# Nanobody substitutions against a Sphingomonadales uracil DNA glycosylase superfamily protein

The nanobody covered a largely hydrophobic surface on a uracil DNA glycosylase superfamily protein from Sphingomonadales, formed by an exposed strand edge and the helices beside it. All structures here were modeled, so every effect on binding is a prediction, not a measurement.

Target sequence: MAALPNLQIVVALGQVAHQSAVKVMGGRLPKATFAHGAEHRMPDGRILIDSYHPSRYNQNTGRIDDAMFEAVFARAVALRQMS

Starting nanobody: QVQLQESGGGLVQPGGSLRLSCAASGRTRSIYAASWFRQAPGKEREFVAVANVRSGRLFYADSVQGRFTVSRDDAKNTVYLQMNSLKPEDTAVYYCAILGEIGSDIFQLYWGQGTQVTVSS

The predicted pose of the binder on its target:
């Protein structure tokens, strides 16, 4: 089967962004529990992917942010292909 | 709602150059990151390059390192892939993807439809 043409993937960085995204997409807290790498199918049909927010005090970890970022894109590609 | 349109693909000789464009239209906000992928017939979609706008970092797949460059023009909401020293192995459909801001630390993934690049004599 081809990927869904309208599949939408949203990424939230951190707990606060997660809670806001869940509310905007019609979900209910605390049912959609934040966890790094968690995937939530929202009532509006979108998929919400959670990630830790990179620490601003750990600027030497630019590689960590980049690696997390690559993982999000890779996962989003895989999800789009799984219609 | 954001829509992406890729352009700049075509037929080129080995050793040649092409510049792909990925133009974002609609209600666009800050781009967190932009990425290029490619898929050759019978192969899985392959990562090509990513520009992390927040960090300023650029990453390239080993197979294109030193030959391809990602850039952007924020005034035009356009992301580019400059492809130099093209090889037949670069033949593929090229897709762009962006993570665009829709809220504070909340981003949505958008995809283009792809543009064909063929490197052949």
């Amino acid at each position: 089967m081809a990927a869904l043409p309208n599949l939408q993937i949203v990424v939230a960085l951190g707990q606060v962004a997660h809670q806001s995204a869940v509310k905007v997409m019609g979900g209910r807290l605390p049912k959609a529990t934040f966890a790094h790498g968690a995937e939530h199918r929202m009532p509006d049909g979108r998929i919400l992917i959670d990630s830790y927010h990179p620490s601003r005090y750990n600027q030497n970890t630019g590689r960590i942010d980049d690696a997390m970022f690559e993982a999000v894109f890779a996962r989003a590609v895989a999800l789009r292909q799984m219609s | 709602q954001v829509q992406l349109q890729e352009s700049g693909g075509g037929l080129v000789q080995p050793g040649g150059s092409l510049r792909l464009s990925c133009a974002a239209s609609g209600r666009t906000r800050s781009i967190y990151a932009a990425s290029w992928f490619r898929q050759a017939p019978g192969k899985e979609r392959e990562f090509v390059a990513v520009a992390n706008v927040r960090s300023g970092r650029l990453f390239y797949a080993d197979s294109v390192q030193g030959r391809f460059t990602v850039s952007r023009d924020d005034a035009k909401n356009t992301v580019y892939l400059q492809m130099n020293s093209l090889k037949p192995e670069d033949t593929a459909v090229y897709y762009c993807a962006i993570l665009g801001e829709i809220g504070s630390d909340i981003f949505q993934l958008y995809w283009g439809q792809g543009t064909q690049v063929t490197v052949s004599s």

Numbering runs sequentially along each chain, without an antibody scheme. Initially, the binder's CDR3 paired with the target's strand from Ile9 to Leu13, while residues from all three CDRs and the framework lay against the helix spanning target Asp66 to Arg80. Each design was made from the running best and compared with it.

## 1. R57G, F59I, F107K

In CDR2, binder Arg57 formed a salt bridge with target Asp66, which binder Phe59 also touched. In CDR3, Phe107 paired with the backbone of target Val11 and packed on Leu13. Per the model, these substitutions probably impaired recognition. Ile59 still met Asp66, but the salt bridge and residue 107's packing disappeared, and either loss could have mattered.

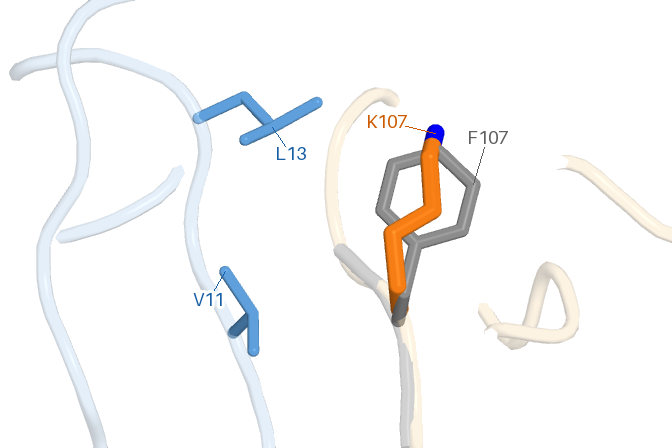
F107K near target Val11 and Leu13, with the old side chain gray, the new one orange and target residues blue. These views use one predicted model apiece and draw its polar contacts as dashes; the text goes by what most predictions agree on, which may be fewer bonds.

## 2. L99N

Binder Leu99, in CDR3, sat against target Val11, Phe69 and Phe73. The predicted change in binding was a large decrease. Asn99 reached only Phe73, and its polar amide was probably ill suited to such greasy surroundings.

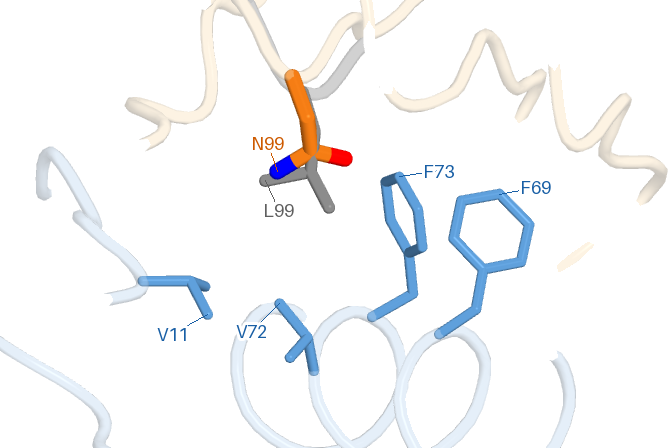
L99N with target Val11, Phe69, Val72 and Phe73.

## 3. I98T

Neighboring binder Ile98 only grazed target Phe73. With I98T, recognition was expected to continue essentially unaltered. Threonine was equally peripheral, suggesting that this side chain contributed little to the interface.

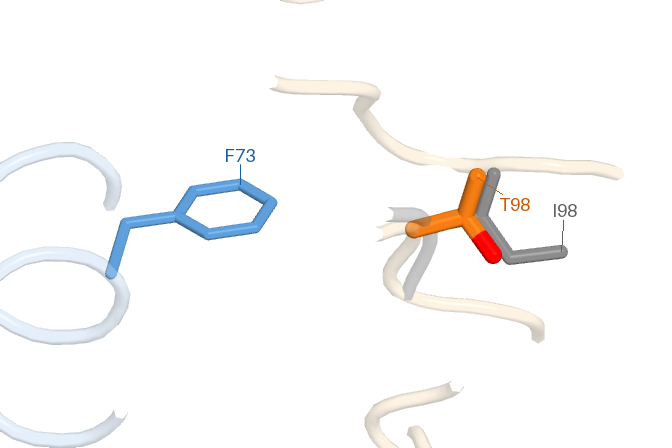
I98T beside target Phe73.

## 4. S55I, I102F, F107W

Binder Ser55 in CDR2 had no stable partner. In CDR3, Ile102 rested on target Val10, and Phe107 on Leu13. As far as predicted binding went, the combination was detrimental. Ile55 reached target Asp65, Phe102 left Val10 for Val24 and Arg46, and Trp107 kept the old contacts. Placing hydrophobic groups beside charged residues may have been a poor trade.

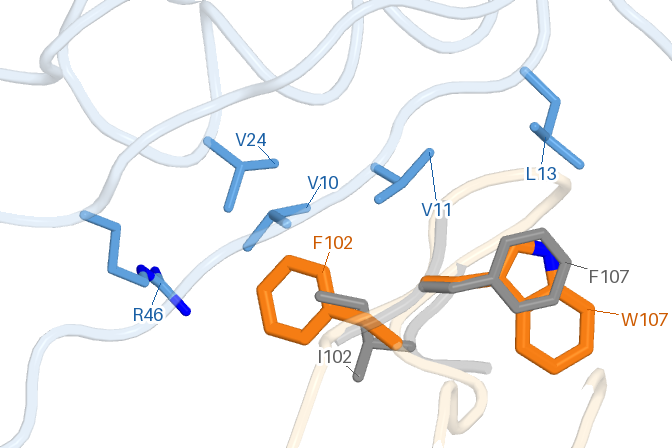
F107W and I102F with target Val10, Val11, Leu13, Val24 and Arg46.

## 5. L109I

Binder Leu109, in CDR3, paired with the backbone of target Ile9 and packed on Ile9, Phe73 and Ala76. According to the model, L109I probably left recognition intact. Isoleucine retained the backbone bond and packed on target Val11 and Ala76, apparently an even exchange between similarly sized side chains. Leucine stayed.

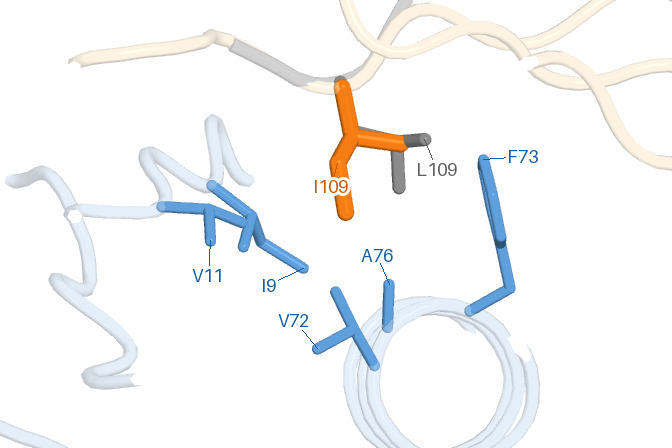
L109I among target Ile9, Val11, Val72, Phe73 and Ala76.

## 6. F107T

Binder Phe107 combined a backbone bond to target Val11 with ring packing on Leu13. The computed effect of F107T was an increase in binding. Thr107 kept the pairing and added a side-chain hydrogen bond to Val11's backbone, while binder Leu109 gained target Arg80. Threonine favors strands, and its hydroxyl plausibly secured this exposed edge. This design became the running best.

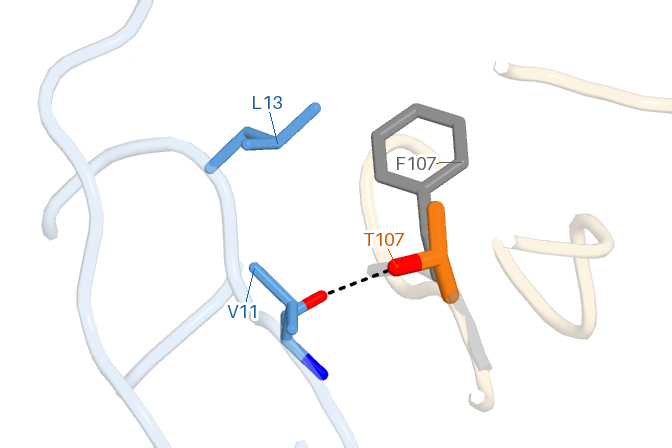
F107T beside target Val11 and Leu13.

## 7. R57Y, A97I, I102E, Q108I

Binder Arg57 now only brushed target Asp66. In CDR3, Ala97 touched target Phe73, Ile102 touched Val10, and Gln108 skimmed the strand and Arg46. With these substitutions, recognition was expected to deteriorate sharply.

Tyr57 hydrogen-bonded to Asp66, Ile97 added target Val77 and Ile108 met Gln8. However, Glu102 found no partner, and binder Leu109 lost Val77 and Arg80. Crowding at 97 or lost hydrophobic contact at 102 may have outweighed the gains.

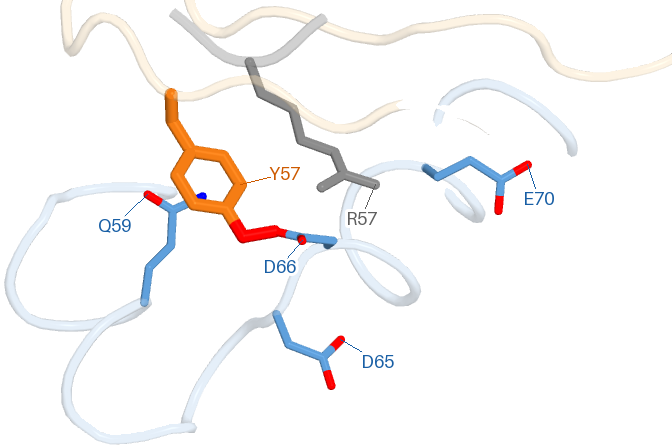
R57Y with target Gln59, Asp65, Asp66 and Glu70.

## 8. N52Y, R54S, L99Y

In CDR2, binder Asn52 grazed target Phe69 and Arg54 had no lasting contact, while Leu99 packed on target Val11 and Phe73. For predicted binding, this set was strongly detrimental. No reliable pose emerged. Tyrosine may have been too large or polar for position 99, though the other substitutions could also have been responsible.

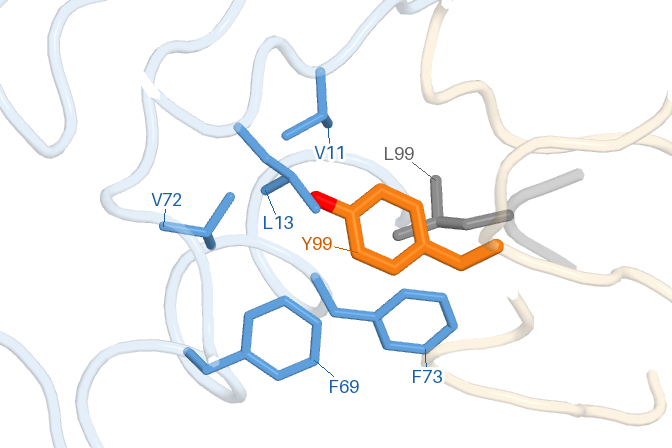
L99Y with target Val11, Leu13, Phe69, Val72 and Phe73.

## 9. A33F, A34S, S55T

In CDR1, binder Ala33 touched target Phe69 and Phe73, and Ala34 grazed Phe73. Binder Ser55 lay free. Per the model, the substitutions probably enhanced recognition.

Phe33 met both aromatic rings and target Glu70, while Ser34 and Thr55 made little or no contact. Binder Asn52 gained a hydrogen bond to Glu70, and binder Arg54 bonded to target Asp66 and the Pro54 backbone. Fuller aromatic packing was a plausible cause, although A33F was not tested alone. All three were carried forward.

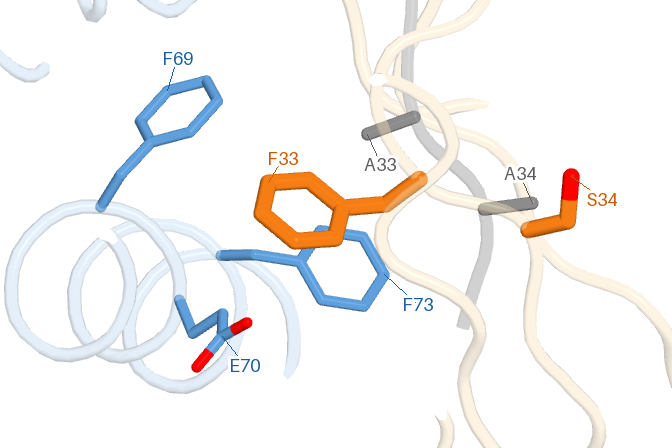
A33F and A34S with target Phe69, Glu70 and Phe73.

## 10. R54V, T55I, T107S, L109Y

Binder Arg54 held target Pro54 and Asp66, and Thr55 brushed Asp66. Binder Thr107 and Leu109 paired with the target's strand, with Leu109 also lying along the helix. The predicted change in binding was a steep decrease, and no dependable pose was found. With both CDR2 and CDR3 altered, this design alone could not locate the cause.

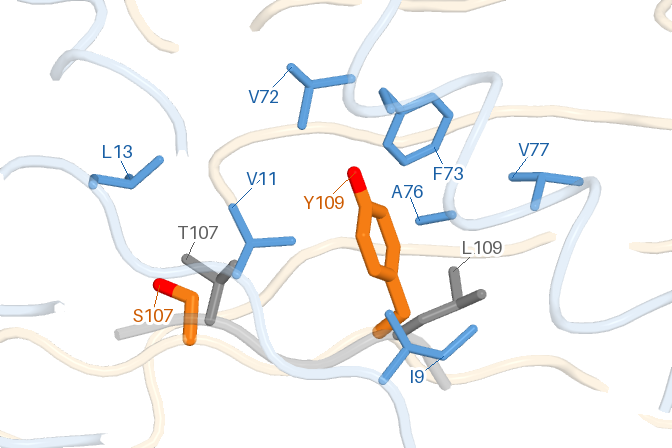
L109Y and T107S with target Ile9, Val11, Leu13, Val72, Phe73, Ala76 and Val77.

## 11. L109Y

Binder Leu109 nestled among target Ile9, Phe73, Ala76, Val77 and Arg80. With L109Y alone, recognition was expected to deteriorate severely. The pose was again unresolved, so this substitution could have accounted for design 10. A space that accepted leucine or isoleucine probably could not accommodate a long, rigid phenol.

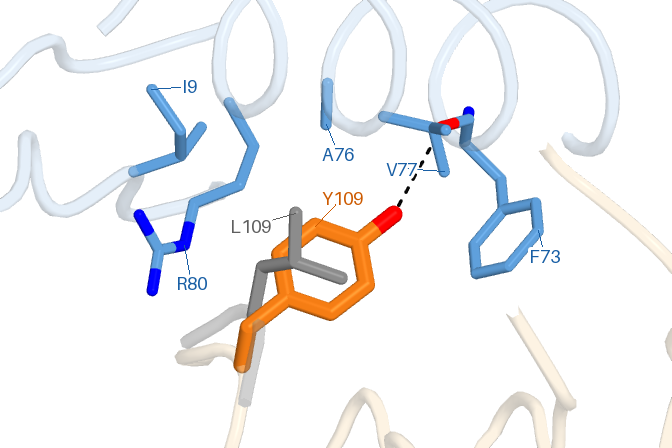
L109Y with target Ile9, Phe73, Ala76, Val77 and Arg80.

## 12. S35G, R54Y, E101D

Binder Ser35 in CDR1 touched target Phe73, Arg54 engaged target Pro54 and Asp66, and Glu101 in CDR3 had no steady partner. As far as modeled binding went, the set was highly detrimental. Tyr54 kept Pro54 but lacked the salt bridge, and Gly35 and Asp101 made no stable contact. Binder Asp105 also lost target Leu13 and His53, suggesting that CDR3 had partly lifted away.

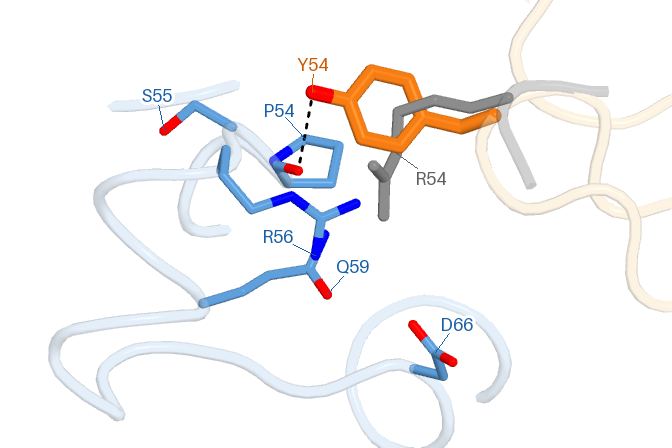
R54Y with target Pro54, Ser55, Arg56, Gln59 and Asp66.

## 13. Y32L, R54F, T107Y, Q108M

Binder Tyr32 in CDR1 packed on target Leu13 and Phe69, and Arg54 on target Pro54, beside its Asp66 salt bridge. Binder Thr107 bonded to target Val11, and Gln108 skimmed the strand. The model indicated that recognition probably remained about the same.

Leu32 kept Phe69, Phe54 kept Pro54, Tyr107 retained the backbone pairing and Met108 met target Arg46. Hydrophobic packing may have offset the lost polar bonds. None was retained.

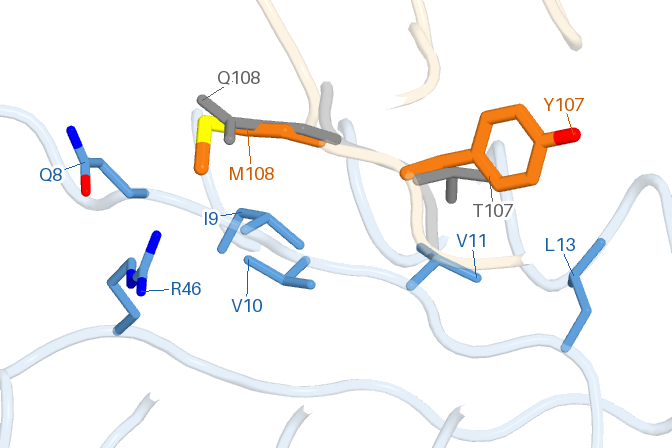
T107Y and Q108M with target Gln8, Ile9, Val10, Val11, Leu13 and Arg46.

## 14. Y32K, S35G, R54Y, L58I

Binder Tyr32 lay on target Leu13 and Phe69, Ser35 on Phe73, and Arg54 on target Pro54 and Asp66. Binder Leu58 in CDR2 had no stable contact. The predicted change in binding was an increase.

Lys32 and Ile58 stayed off the target, and Gly35 only grazed it. Tyr54 settled on target Leu13 and His53, while binder Phe33 traded Glu70 for Leu13 and Pro54. Since S35G and R54Y also appeared in design 12, context evidently mattered. Removing Tyr32 may have made room for this repacking. All four entered the running best.

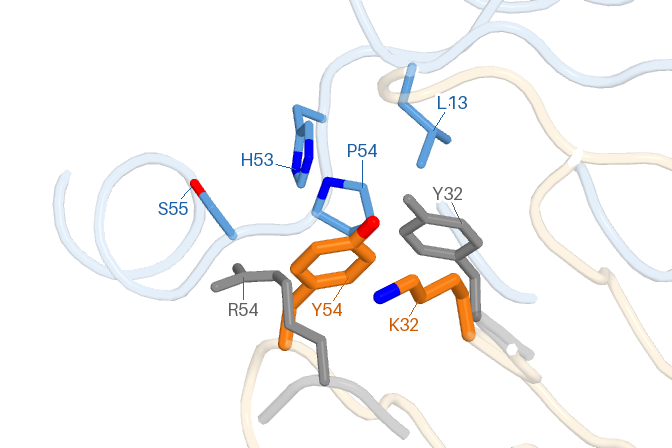
R54Y and Y32K with target Leu13, His53, Pro54 and Ser55, the old binder laid onto the new pose.

## 15. G35P, R57S, S104E

Binder Gly35 grazed target Phe73, and Ser104 in CDR3 grazed Ala17. Binder Arg57 hydrogen-bonded to target Gln59 and formed a salt bridge with Asp66. With these substitutions, recognition was expected to worsen greatly. Pro35 packed on Phe73 and Glu104 remained marginal, while Ser57 made neither of arginine's bonds. That loss, or backbone strain from proline, was a likely cause.

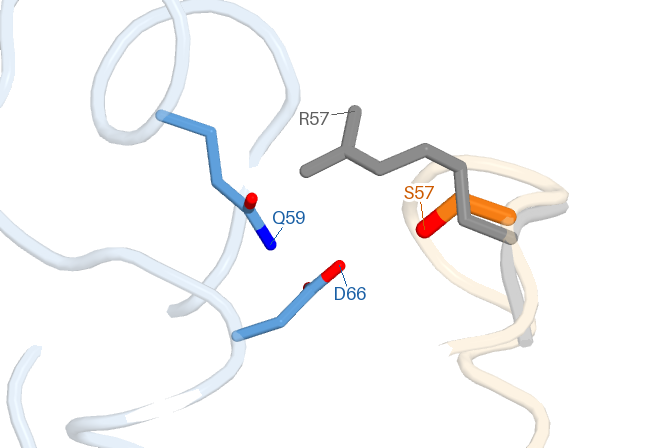
R57S near target Gln59 and Asp66.

## 16. F59S, T107V, L109W

Binder Phe59 covered target Asp66, Ala67 and Glu70, Thr107 bonded to Val11, and Leu109 bridged strand and helix. For computed binding, the combination was strongly detrimental. Ser59 scarcely reached the helix, Val107 lacked the hydrogen-bonding hydroxyl, and Trp109 lost target Val77 and Arg80. Each could have contributed, and tryptophan fitted the idea of limited room at 109.

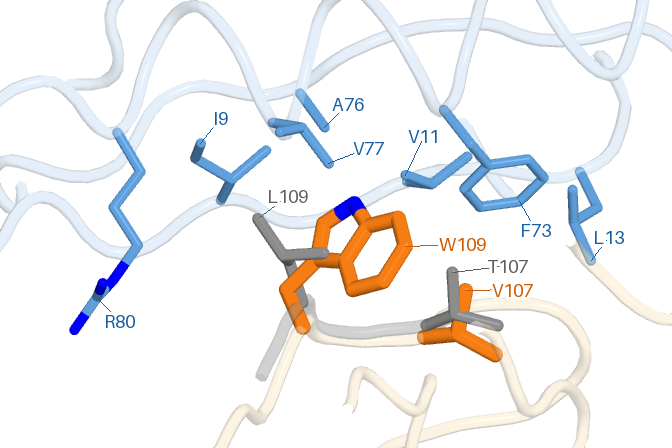
L109W and T107V with target Ile9, Val11, Leu13, Phe73, Ala76, Val77 and Arg80.

## 17. F59I

Binder Phe59 spread across target Asp66, Ala67 and Glu70. Per the model, F59I probably impaired recognition. Isoleucine touched only Asp66, and binder Leu99 lost target Phe69. A broad ring seemed to cover this helix better than a smaller side chain, consistent with designs 1 and 16.

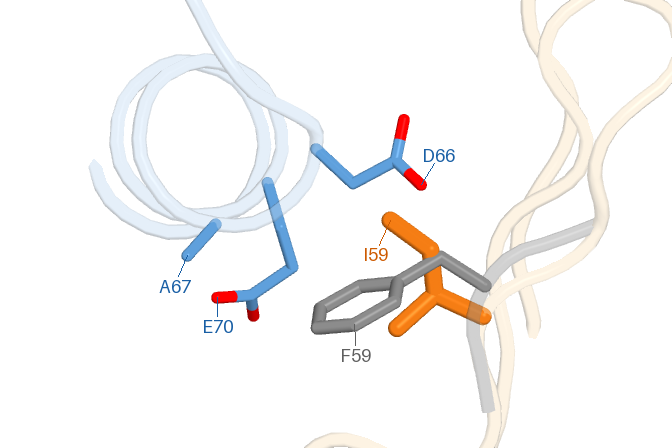
F59I with target Asp66, Ala67 and Glu70.

## 18. S34M, G56Q, D105H

Binder Ser34 brushed target Phe73, and Gly56 in CDR2 had no partner. Binder Asp105 bonded to target His53 and the Leu13 backbone. The modeled effect on binding was a decrease. His105 preserved both bonds and packed on Leu13, which binder Tyr54 lost, while Met34 and Gln56 added nothing. These contacts did not clearly explain the decline.

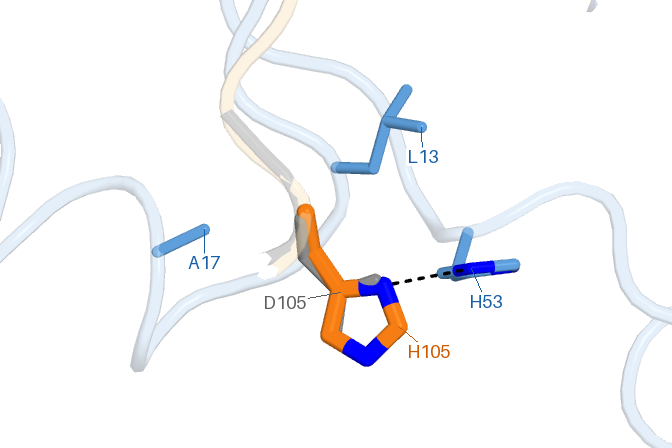
D105H with target Leu13, Ala17 and His53.

## 19. G35N, Y54R, D105T

Binder Gly35 lay near target Phe73, while binder Tyr54 and Asp105 both engaged target Leu13 and His53. With these substitutions, recognition was expected to deteriorate markedly. No trustworthy pose resulted, leaving the cause open. Changing both partners of that patch may have loosened it, or asparagine may have crowded Phe73.

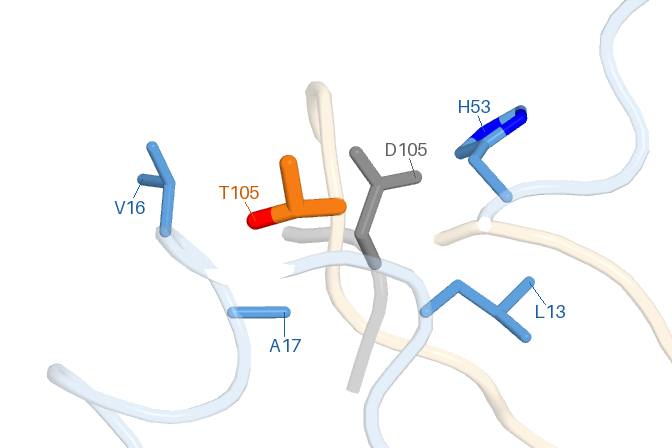
D105T with target Leu13, Val16, Ala17 and His53.

## The resulting nanobody

Design 14 was the best overall, with a confidently modeled interface and far better predicted binding than the start. It carried Y32K, A33F, A34S, S35G, R54Y, S55T, L58I and F107T.

Final nanobody: QVQLQESGGGLVQPGGSLRLSCAASGRTRSIKFSGWFRQAPGKEREFVAVANVYTGRIFYADSVQGRFTVSRDDAKNTVYLQMNSLKPEDTAVYYCAILGEIGSDITQLYWGQGTQVTVSS

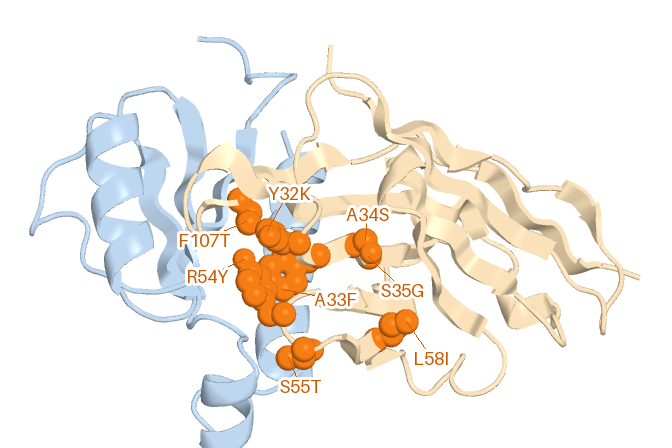
The whole final complex, with the target pale blue, the binder pale orange and side chains that differ from the start as orange spheres.

## What the predictions favored

Along the target's strand, the predictions favored backbone pairing through binder positions 105, 107 and 109. Threonine at 107 supplied an additional hydrogen bond, and aspartate at 105 engaged target His53. The hydrophobic surface around target Phe73 suited leucine at binder 99 and leucine or isoleucine at 109, flanked by framework Phe37 and Trp111.

Aromatic residues at binder 33 and 54 covered target Leu13, His53, Pro54 and Phe69, though their support came only from combined substitutions. Near target Asp66, the models favored binder Phe59 for broad packing and, less certainly, Arg57 for a salt bridge.

The clearest things to avoid were a polar side chain at binder 99, a bulky aromatic at 109 and a smaller residue at 59. New contacts alone did not ensure better predicted binding, particularly when existing ones were lost.